# Editing a nanobody against the acetolactate synthase small subunit

The target is the acetolactate synthase small subunit from Coriobacteriia.

Target sequence, possibly a single domain: MDKVLSVENFTLSIIVANRAGALSRVTGLFSRRGYNIDTLTVSPMVEDVTMSRIIMTSSGDEATRKQIIKQLDKLFDVKEVKLI

Starting nanobody, numbered sequentially along the chain: EVQLVESGGGLVQPGGSLRLSCAASGGDSSLPAVGWFRQAPGKEREFVAAIRTTIGFTAYADSVKGRFTISADNSKNTAYLQMNSLKPEDTAVYYCAKLYPFGRFDWGQGTLVTVSS

Co-folded model of the target and the binder:
Amino acid sequence: MDKVLSVENFTLSIIVANRAGALSRVTGLFSRRGYNIDTLTVSPMVEDVTMSRIIMTSSGDEATRKQIIKQLDKLFDVKEVKLI
Amino acid sequence: EVQLVESGGGLVQPGGSLRLSCAASGGDSSLPAVGWFRQAPGKEREFVAAIRTTIGFTAYADSVKGRFTISADNSKNTAYLQMNSLKPEDTAVYYCAKLYPFGRFDWGQGTLVTVSS
Repeated sequence: MDKVLSVENFTLSIIVANRAGALSRVTGLFSRRGYNIDTLTVSPMVEDVTMSRIIMTSSGDEATRKQIIKQLDKLFDVKEVKLI
Repeated sequence: EVQLVESGGGLVQPGGSLRLSCAASGGDSSLPAVGWFRQAPGKEREFVAAIRTTIGFTAYADSVKGRFTISADNSKNTAYLQMNSLKPEDTAVYYCAKLYPFGRFDWGQGTLVTVSS
């Protein structure tokens, strides 16, 4: 196992409310903190048409990944964040 | 700009069936996610069914589960709603919508379904 500071790729599933600006607020969190977004895909949720899903890949060590998830969970628009 | 046209509405007796169609044309007419909604007089528009057409994943409102089936034919840019065992409370204007992320929907003009003796 690499040291705690190993940089690894990871993928998040982010469920957000259908509100104007939701994507900008999610991506703005990454910009303000200097986190990299490698890929980003958005789709509507048919399971709940009031929501959308963002699939995002990024990179960082374990501490960075945990902080990203914690900060995303605090956003008003974000219903759920899962590491996948 | 994509245009959605619903068809197949009409008058039907309780217990009967109707098949609604939603054909997309113009603009980007693909239908990767499509929903059906309905609005009865004096009520808000409510969700009926939706499909992610590329993988066939479907979702239904509880009030229509087991009676309605949503489907799509991507080669025709068309979605369908098969409505069986119709009840008077299914009476409404039915709308299809192309679903986009973040709450942007492109709506059709609607087709009236009346379930009455």

Every structure and every effect on binding described here is a computed prediction, not a measurement.

## CDR2 and the CDR3 loop

Step 1. What happens if the binder takes A to Y at position 50, L to V at 99, Y to F at 100 and F to L at 102? In CDR2, A50 rests against target V46. In CDR3, L99 meets target P44, Y100 grazes it, and F102 sits among target V16, L23, V42, S52 and I54.

Result: The design is predicted to bind far worse, so the starting design remains the parent sequence, the one on which edits are made. The variant cannot be placed reliably on the target, and no single edit can be blamed.

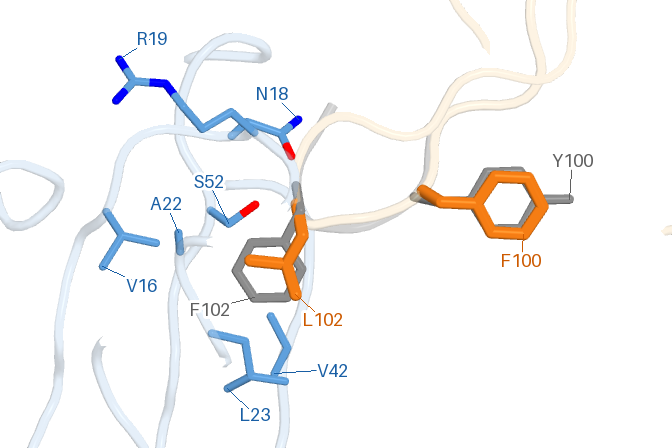
F to L at 102 and Y to F at 100 near target V16, N18, L23 and V42, with old side chains gray, new ones orange and target residues blue. Here and below, any dashes link polar atoms that lie close in one sampled model; the discussion ignores those that don't recur across predictions.

Step 2. Binder R52 lies against target V46. What does R to Y at position 52 do?

Result: Predicted affinity falls sharply, and R52 stays. No dependable bound arrangement emerges. Perhaps a rigid ring fits poorly where arginine can bend.

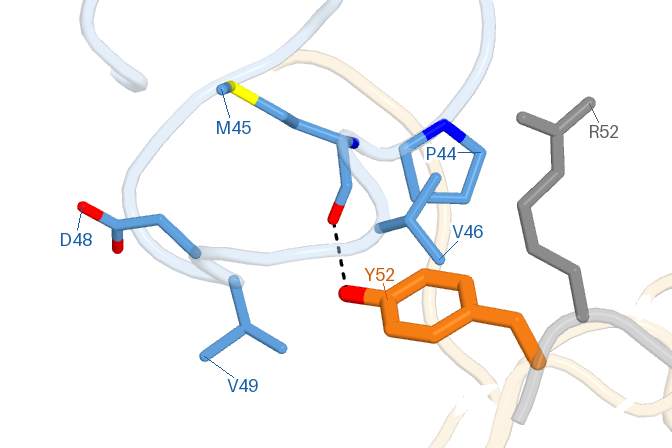
R to Y at 52, with target P44, M45, V46 and V49.

Step 3. Besides its side-chain contacts, binder F102 forms backbone hydrogen bonds to target N18 and S52. How does F to P at position 102 fare?

Result: The edit is predicted to weaken binding greatly and is dropped. The pose is uncertain, but proline lacks a backbone NH and restricts the chain, so it could disturb both hydrogen bonding and packing.

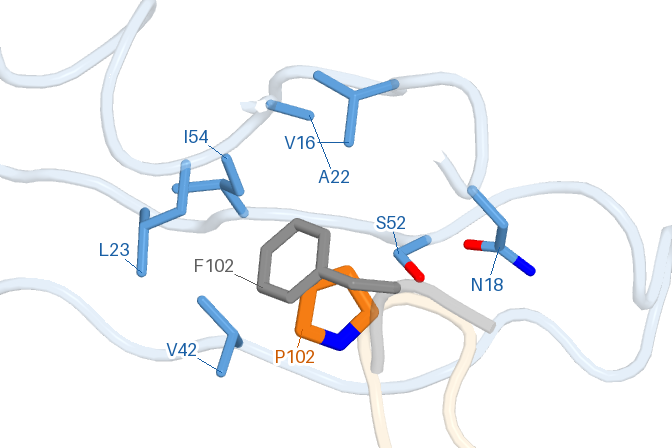
F to P at 102, overlaid on the parent's pose, with target N18, L23, V42 and S52.

Step 4. The methyl group of binder A50 touches target V46. What follows from A to G at position 50?

Result: Predicted affinity rises, and G50 enters the parent sequence. Glycine hardly reaches target V46, but binder A59 now settles against that valine. Removing the methyl may let this face of CDR2 sit more snugly.

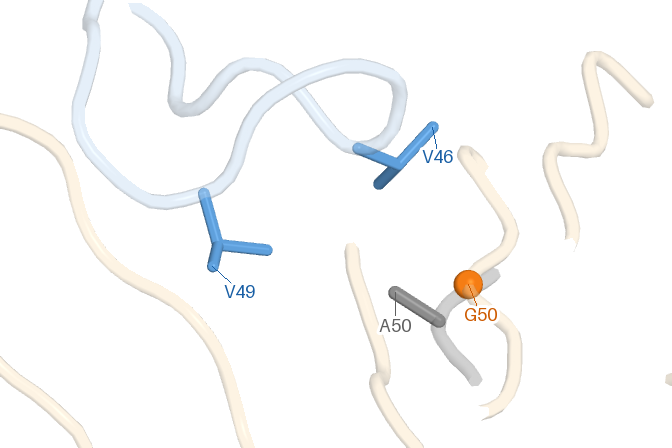
A to G at 50, with target V46 and V49.

Step 5. The ring of binder F102 occupies the largely hydrophobic patch of target V16, L23, V42, S52 and I54. What about F to L at position 102 alone?

Result: This design is predicted to bind better, and L102 is carried forward. Leucine keeps the contacts with target L23 and V42 and the backbone hydrogen bond to S52, while giving up the rest. The contacts alone do not explain the gain, though a smaller hydrophobic group may seat the loop more easily. The same edit appears in step 1, so a group's outcome can hide a useful member.

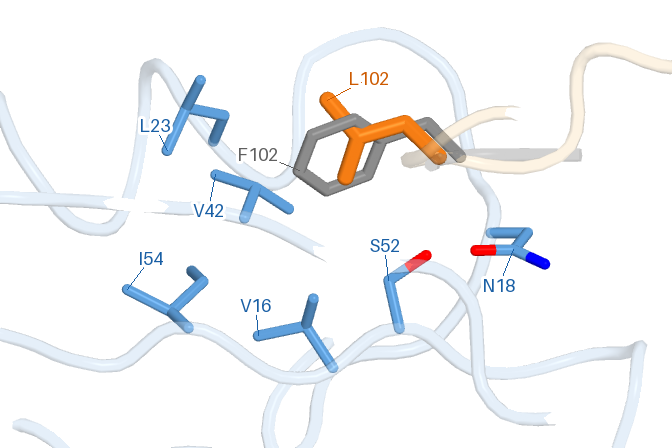
F to L at 102, with target V16, L23, V42, S52 and I54.

## Contacts with target P44 and E47

Step 6. Binder L99 leans on target P44. What is the effect of its isomer, with L to I at position 99?

Result: Predicted affinity falls, so L99 stays. Isoleucine still meets target P44, but the parent's backbone hydrogen bond from binder G103 to target N18 is lost. Branching closer to the backbone may shift the loop enough to matter several residues away.

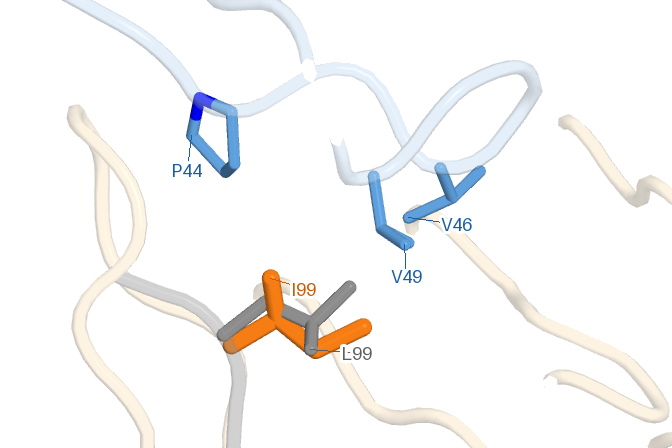
L to I at 99, with target P44, V46 and V49.

Step 7. Binder F57 lies across target V46 and E47. What comes of F to K at position 57?

Result: Predicted affinity is about unchanged, and the parent sequence keeps F57. Lysine forms a salt bridge with target E47 but leaves V46, and binder A59 loses its contact with E47. The new charge pair plausibly just offsets the lost packing.

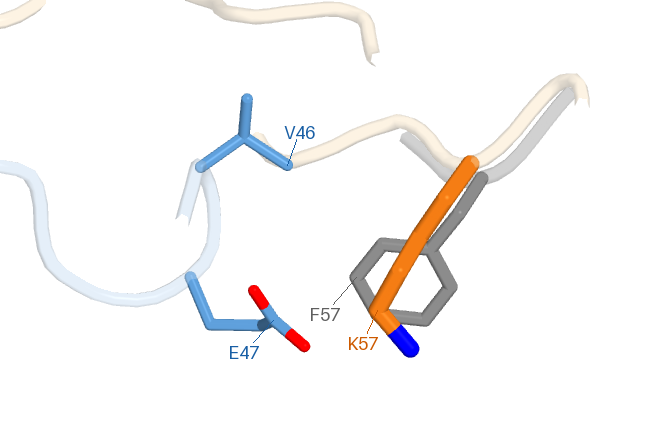
F to K at 57, with target V46 and E47.

## CDR3 beside target N18, L23 and V42

Step 8. Binder L102 nestles against target L23 and V42. How does the interface respond to L to V at position 102?

Result: The variant is predicted to bind much worse and is set aside. It has no trustworthy pose. Valine is hydrophobic too, but it may be too short to reach the patch from the same backbone position.

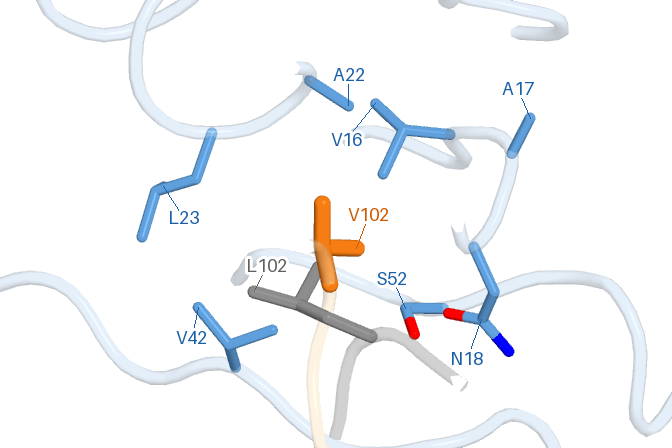
L to V at 102, with target V16, L23, V42 and S52.

Step 9. Starting from the same leucine against target L23 and V42, what does L to Q at position 102 do?

Result: Predicted affinity falls steeply, and L102 stays. The binder's placement is again unresolved. Glutamine has enough length, so the likely difficulty is burying a polar amide against hydrophobic side chains.

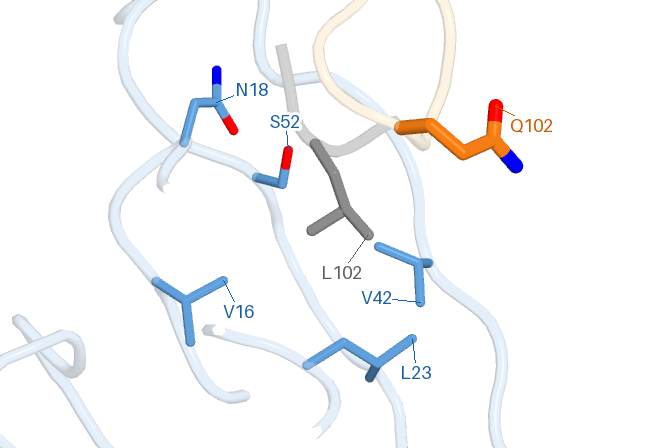
L to Q at 102, overlaid on the parent's pose, with target V16, L23, V42 and S52.

Step 10. What if R to N at position 52, A to H at 59, L to Q at 102 and G to K at 103 come together? Binder R52 touches target V46, and binder A59 touches V46 and E47. Binder L102 meets target L23 and V42, while the G103 backbone bonds to target N18.

Result: The set is predicted to weaken binding severely and is discarded. No reliable contacts can be read. Glutamine at 102 could be enough to explain this, given step 9, which leaves the other edits unjudged.

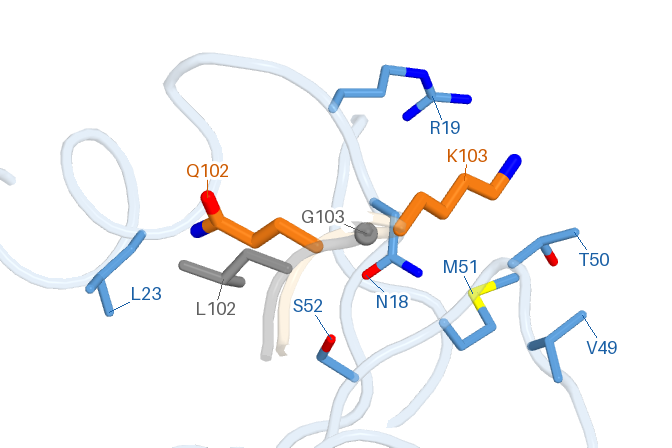
L to Q at 102 and G to K at 103, overlaid on the parent's pose, with target N18, R19, L23 and S52.

Step 11. Binder G103 reaches target N18 through a backbone hydrogen bond. What does a methyl group do here, with G to A at position 103?

Result: The design is predicted to bind far worse, so glycine is retained. Without a credible pose the cause is uncertain. The loop may need backbone angles that glycine adopts most easily, or there may be no room for a side chain.

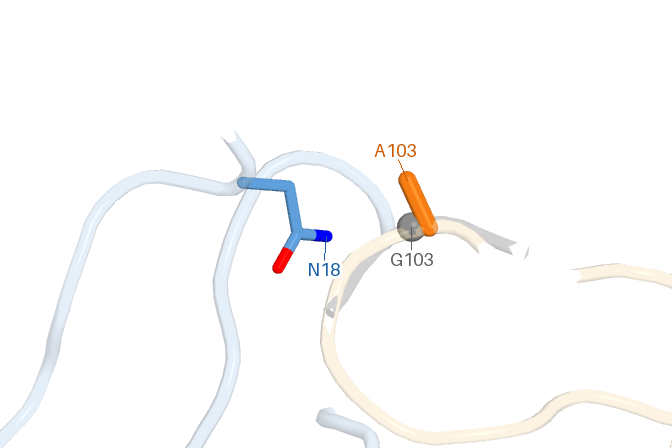
G to A at 103, with target N18.

Step 12. How does the binder fare with F to T at position 57, L to D at 99, L to F at 102 and G to A at 103? In that order, the old residues contact target V46 and E47; P44; L23, V42 and S52; and N18.

Result: Predicted affinity falls a long way, and the parent sequence stands. No well-defined complex emerges. Alanine at 103 is costly even alone, and a charge beside target P44 may add to the cost, but the shares cannot be separated.

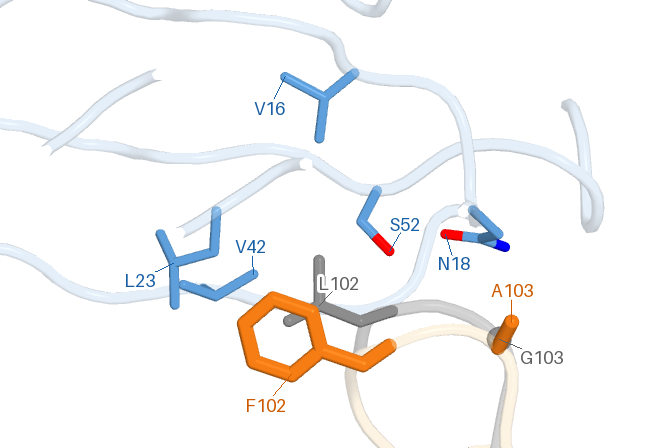
L to F at 102 and G to A at 103, overlaid on the parent's pose, with target N18, L23, V42 and S52.

## Along the target from V42 to V49

Step 13. What happens with A to V at position 33, R to D at 52, F to K at 57 and T to A at 58? Binder A33, in CDR1, only brushes target P44. Binder R52 and F57 both meet target V46, F57 also meets target E47, and binder T58 has no lasting contact.

Result: The combination is predicted to strengthen binding, and all four edits join the parent sequence. Binder V33 now presses against target P44, and D52 maintains the contact with target V46. Binder K57 touches target V46 and E47 and forms a salt bridge with the latter. Binder A58 makes no steady contact, and A59 loses target E47. Since lysine alone is neutral in step 7, the gain probably involves its companions, perhaps through fuller packing at 33 or the removal of a nearby positive charge at 52.

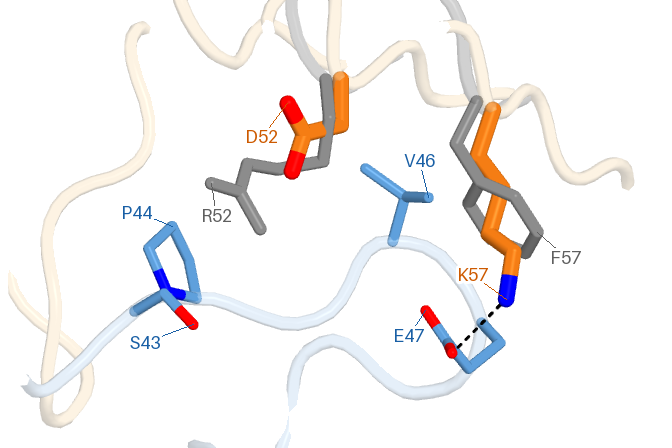
F to K at 57 and R to D at 52, with target S43, P44, V46 and E47.

Step 14. Binder F105 just skims target V49. What does F to W at position 105 bring?

Result: The variant is predicted to bind worse, and F105 stays. Tryptophan does make fuller contact with target V49, so the contacts do not explain the loss. Its bulk might strain CDR3.

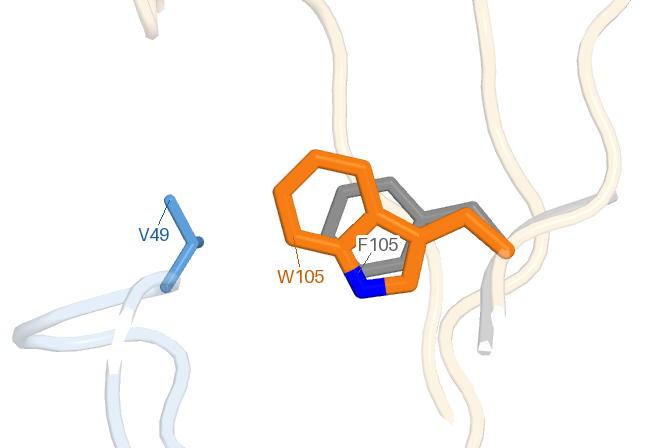
F to W at 105, with target V49.

Step 15. Binder D52 sits against target V46. How does D to I at position 52 compare?

Result: Predicted affinity falls, and D52 is kept. Isoleucine also touches target V46, so pairing hydrophobic groups is not sufficient here. Aspartate may help to position binder K57 or shape CDR2, although the contacts do not show this.

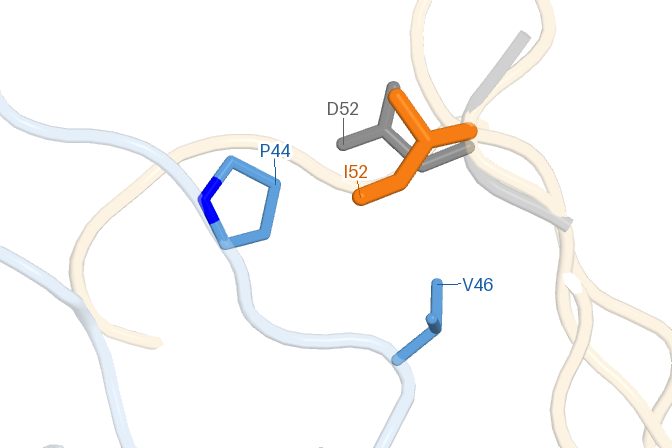
D to I at 52, with target P44 and V46.

Step 16. What follows from D to S at position 52, L to I at 99, P to V at 101 and L to F at 102? The old residues respectively touch target V46; P44; V42, S43 and P44; and L23, V42 and S52.

Result: These edits are predicted to weaken binding greatly, and none is kept. The three new CDR3 residues retain their partners, and F102 adds a backbone hydrogen bond to target N18. Binder A59 also regains target E47. However, the new serine scarcely reaches target V46, binder F37 loses target V49, and binder G103 loses its bond to target N18. That last loss echoes step 6, suggesting that isoleucine at 99 contributes.

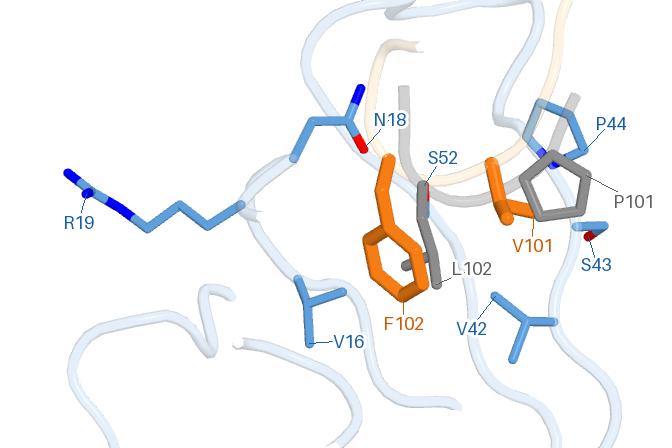
L to F at 102 and P to V at 101, with target N18, V42, S43, P44 and S52.

Step 17. What about I to W at position 51, P to F at 101, L to Q at 102 and G to H at 103? Binder I51 grazes target V46, and P101 lies along target V42 to P44. Binder L102 meets target L23 and V42, and G103 bonds to target N18.

Result: The design is predicted to bind far worse, leaving the parent sequence unchanged. Its position on the target is undetermined. Glutamine at 102 and the loss of glycine at 103 are plausible causes, given steps 9 and 11.

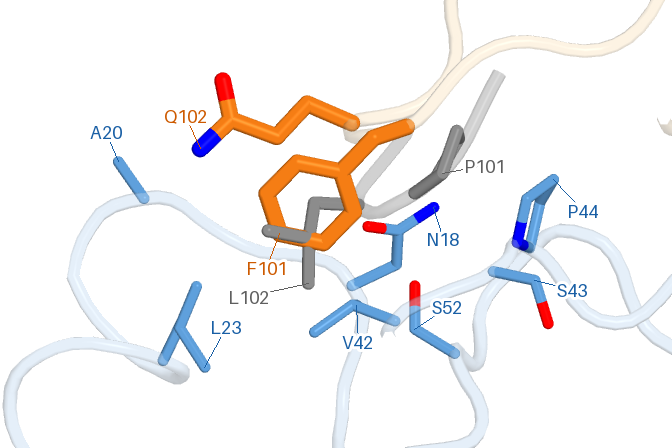
P to F at 101 and L to Q at 102, with target N18, L23, V42, S43 and P44.

## The whole interface

The best design comes from step 13 and is predicted to bind far better than the start, with a confidently modelled interface. It carries A to V at position 33, A to G at 50, R to D at 52, F to K at 57, T to A at 58 and F to L at 102.

Final sequence: EVQLVESGGGLVQPGGSLRLSCAASGGDSSLPVVGWFRQAPGKEREFVAGIDTTIGKAAYADSVKGRFTISADNSKNTAYLQMNSLKPEDTAVYYCAKLYPLGRFDWGQGTLVTVSS

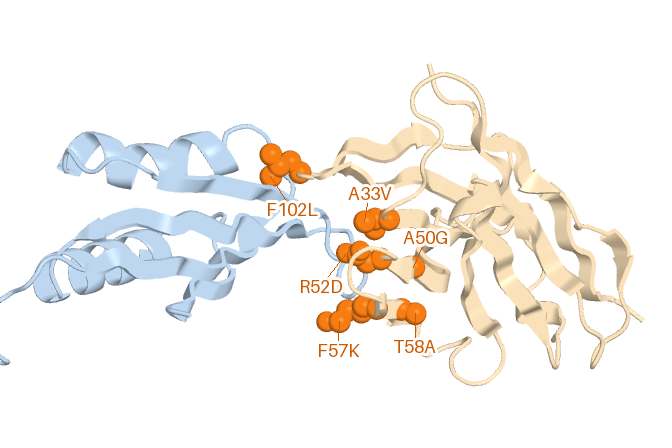
The final complex, with the target pale blue, the binder pale orange and the side chains that differ from the start as orange spheres.

So what does this target want from a binder? In CDR3, the predictions favor leucine at 102 against target L23 and V42, followed by glycine at 103, with backbone hydrogen bonds to target S52 and N18 respectively. Nonpolar binder residues V33, L99 and P101 gather around target P44, while framework F37 and F47 cover target V49.

Around target V46 and E47, the predictions favor glycine at binder position 50, with A59 touching the valine. They also favor D52 alongside a salt-bridging K57, though that gain appears only in a group that includes V33 and A58.

They disfavor proline, valine or glutamine at 102, even a methyl group at 103, isoleucine at 99, tyrosine or isoleucine at 52, and tryptophan at 105. On this surface, a side chain's shape and fit appear to matter more to predicted binding than how much of the target it touches.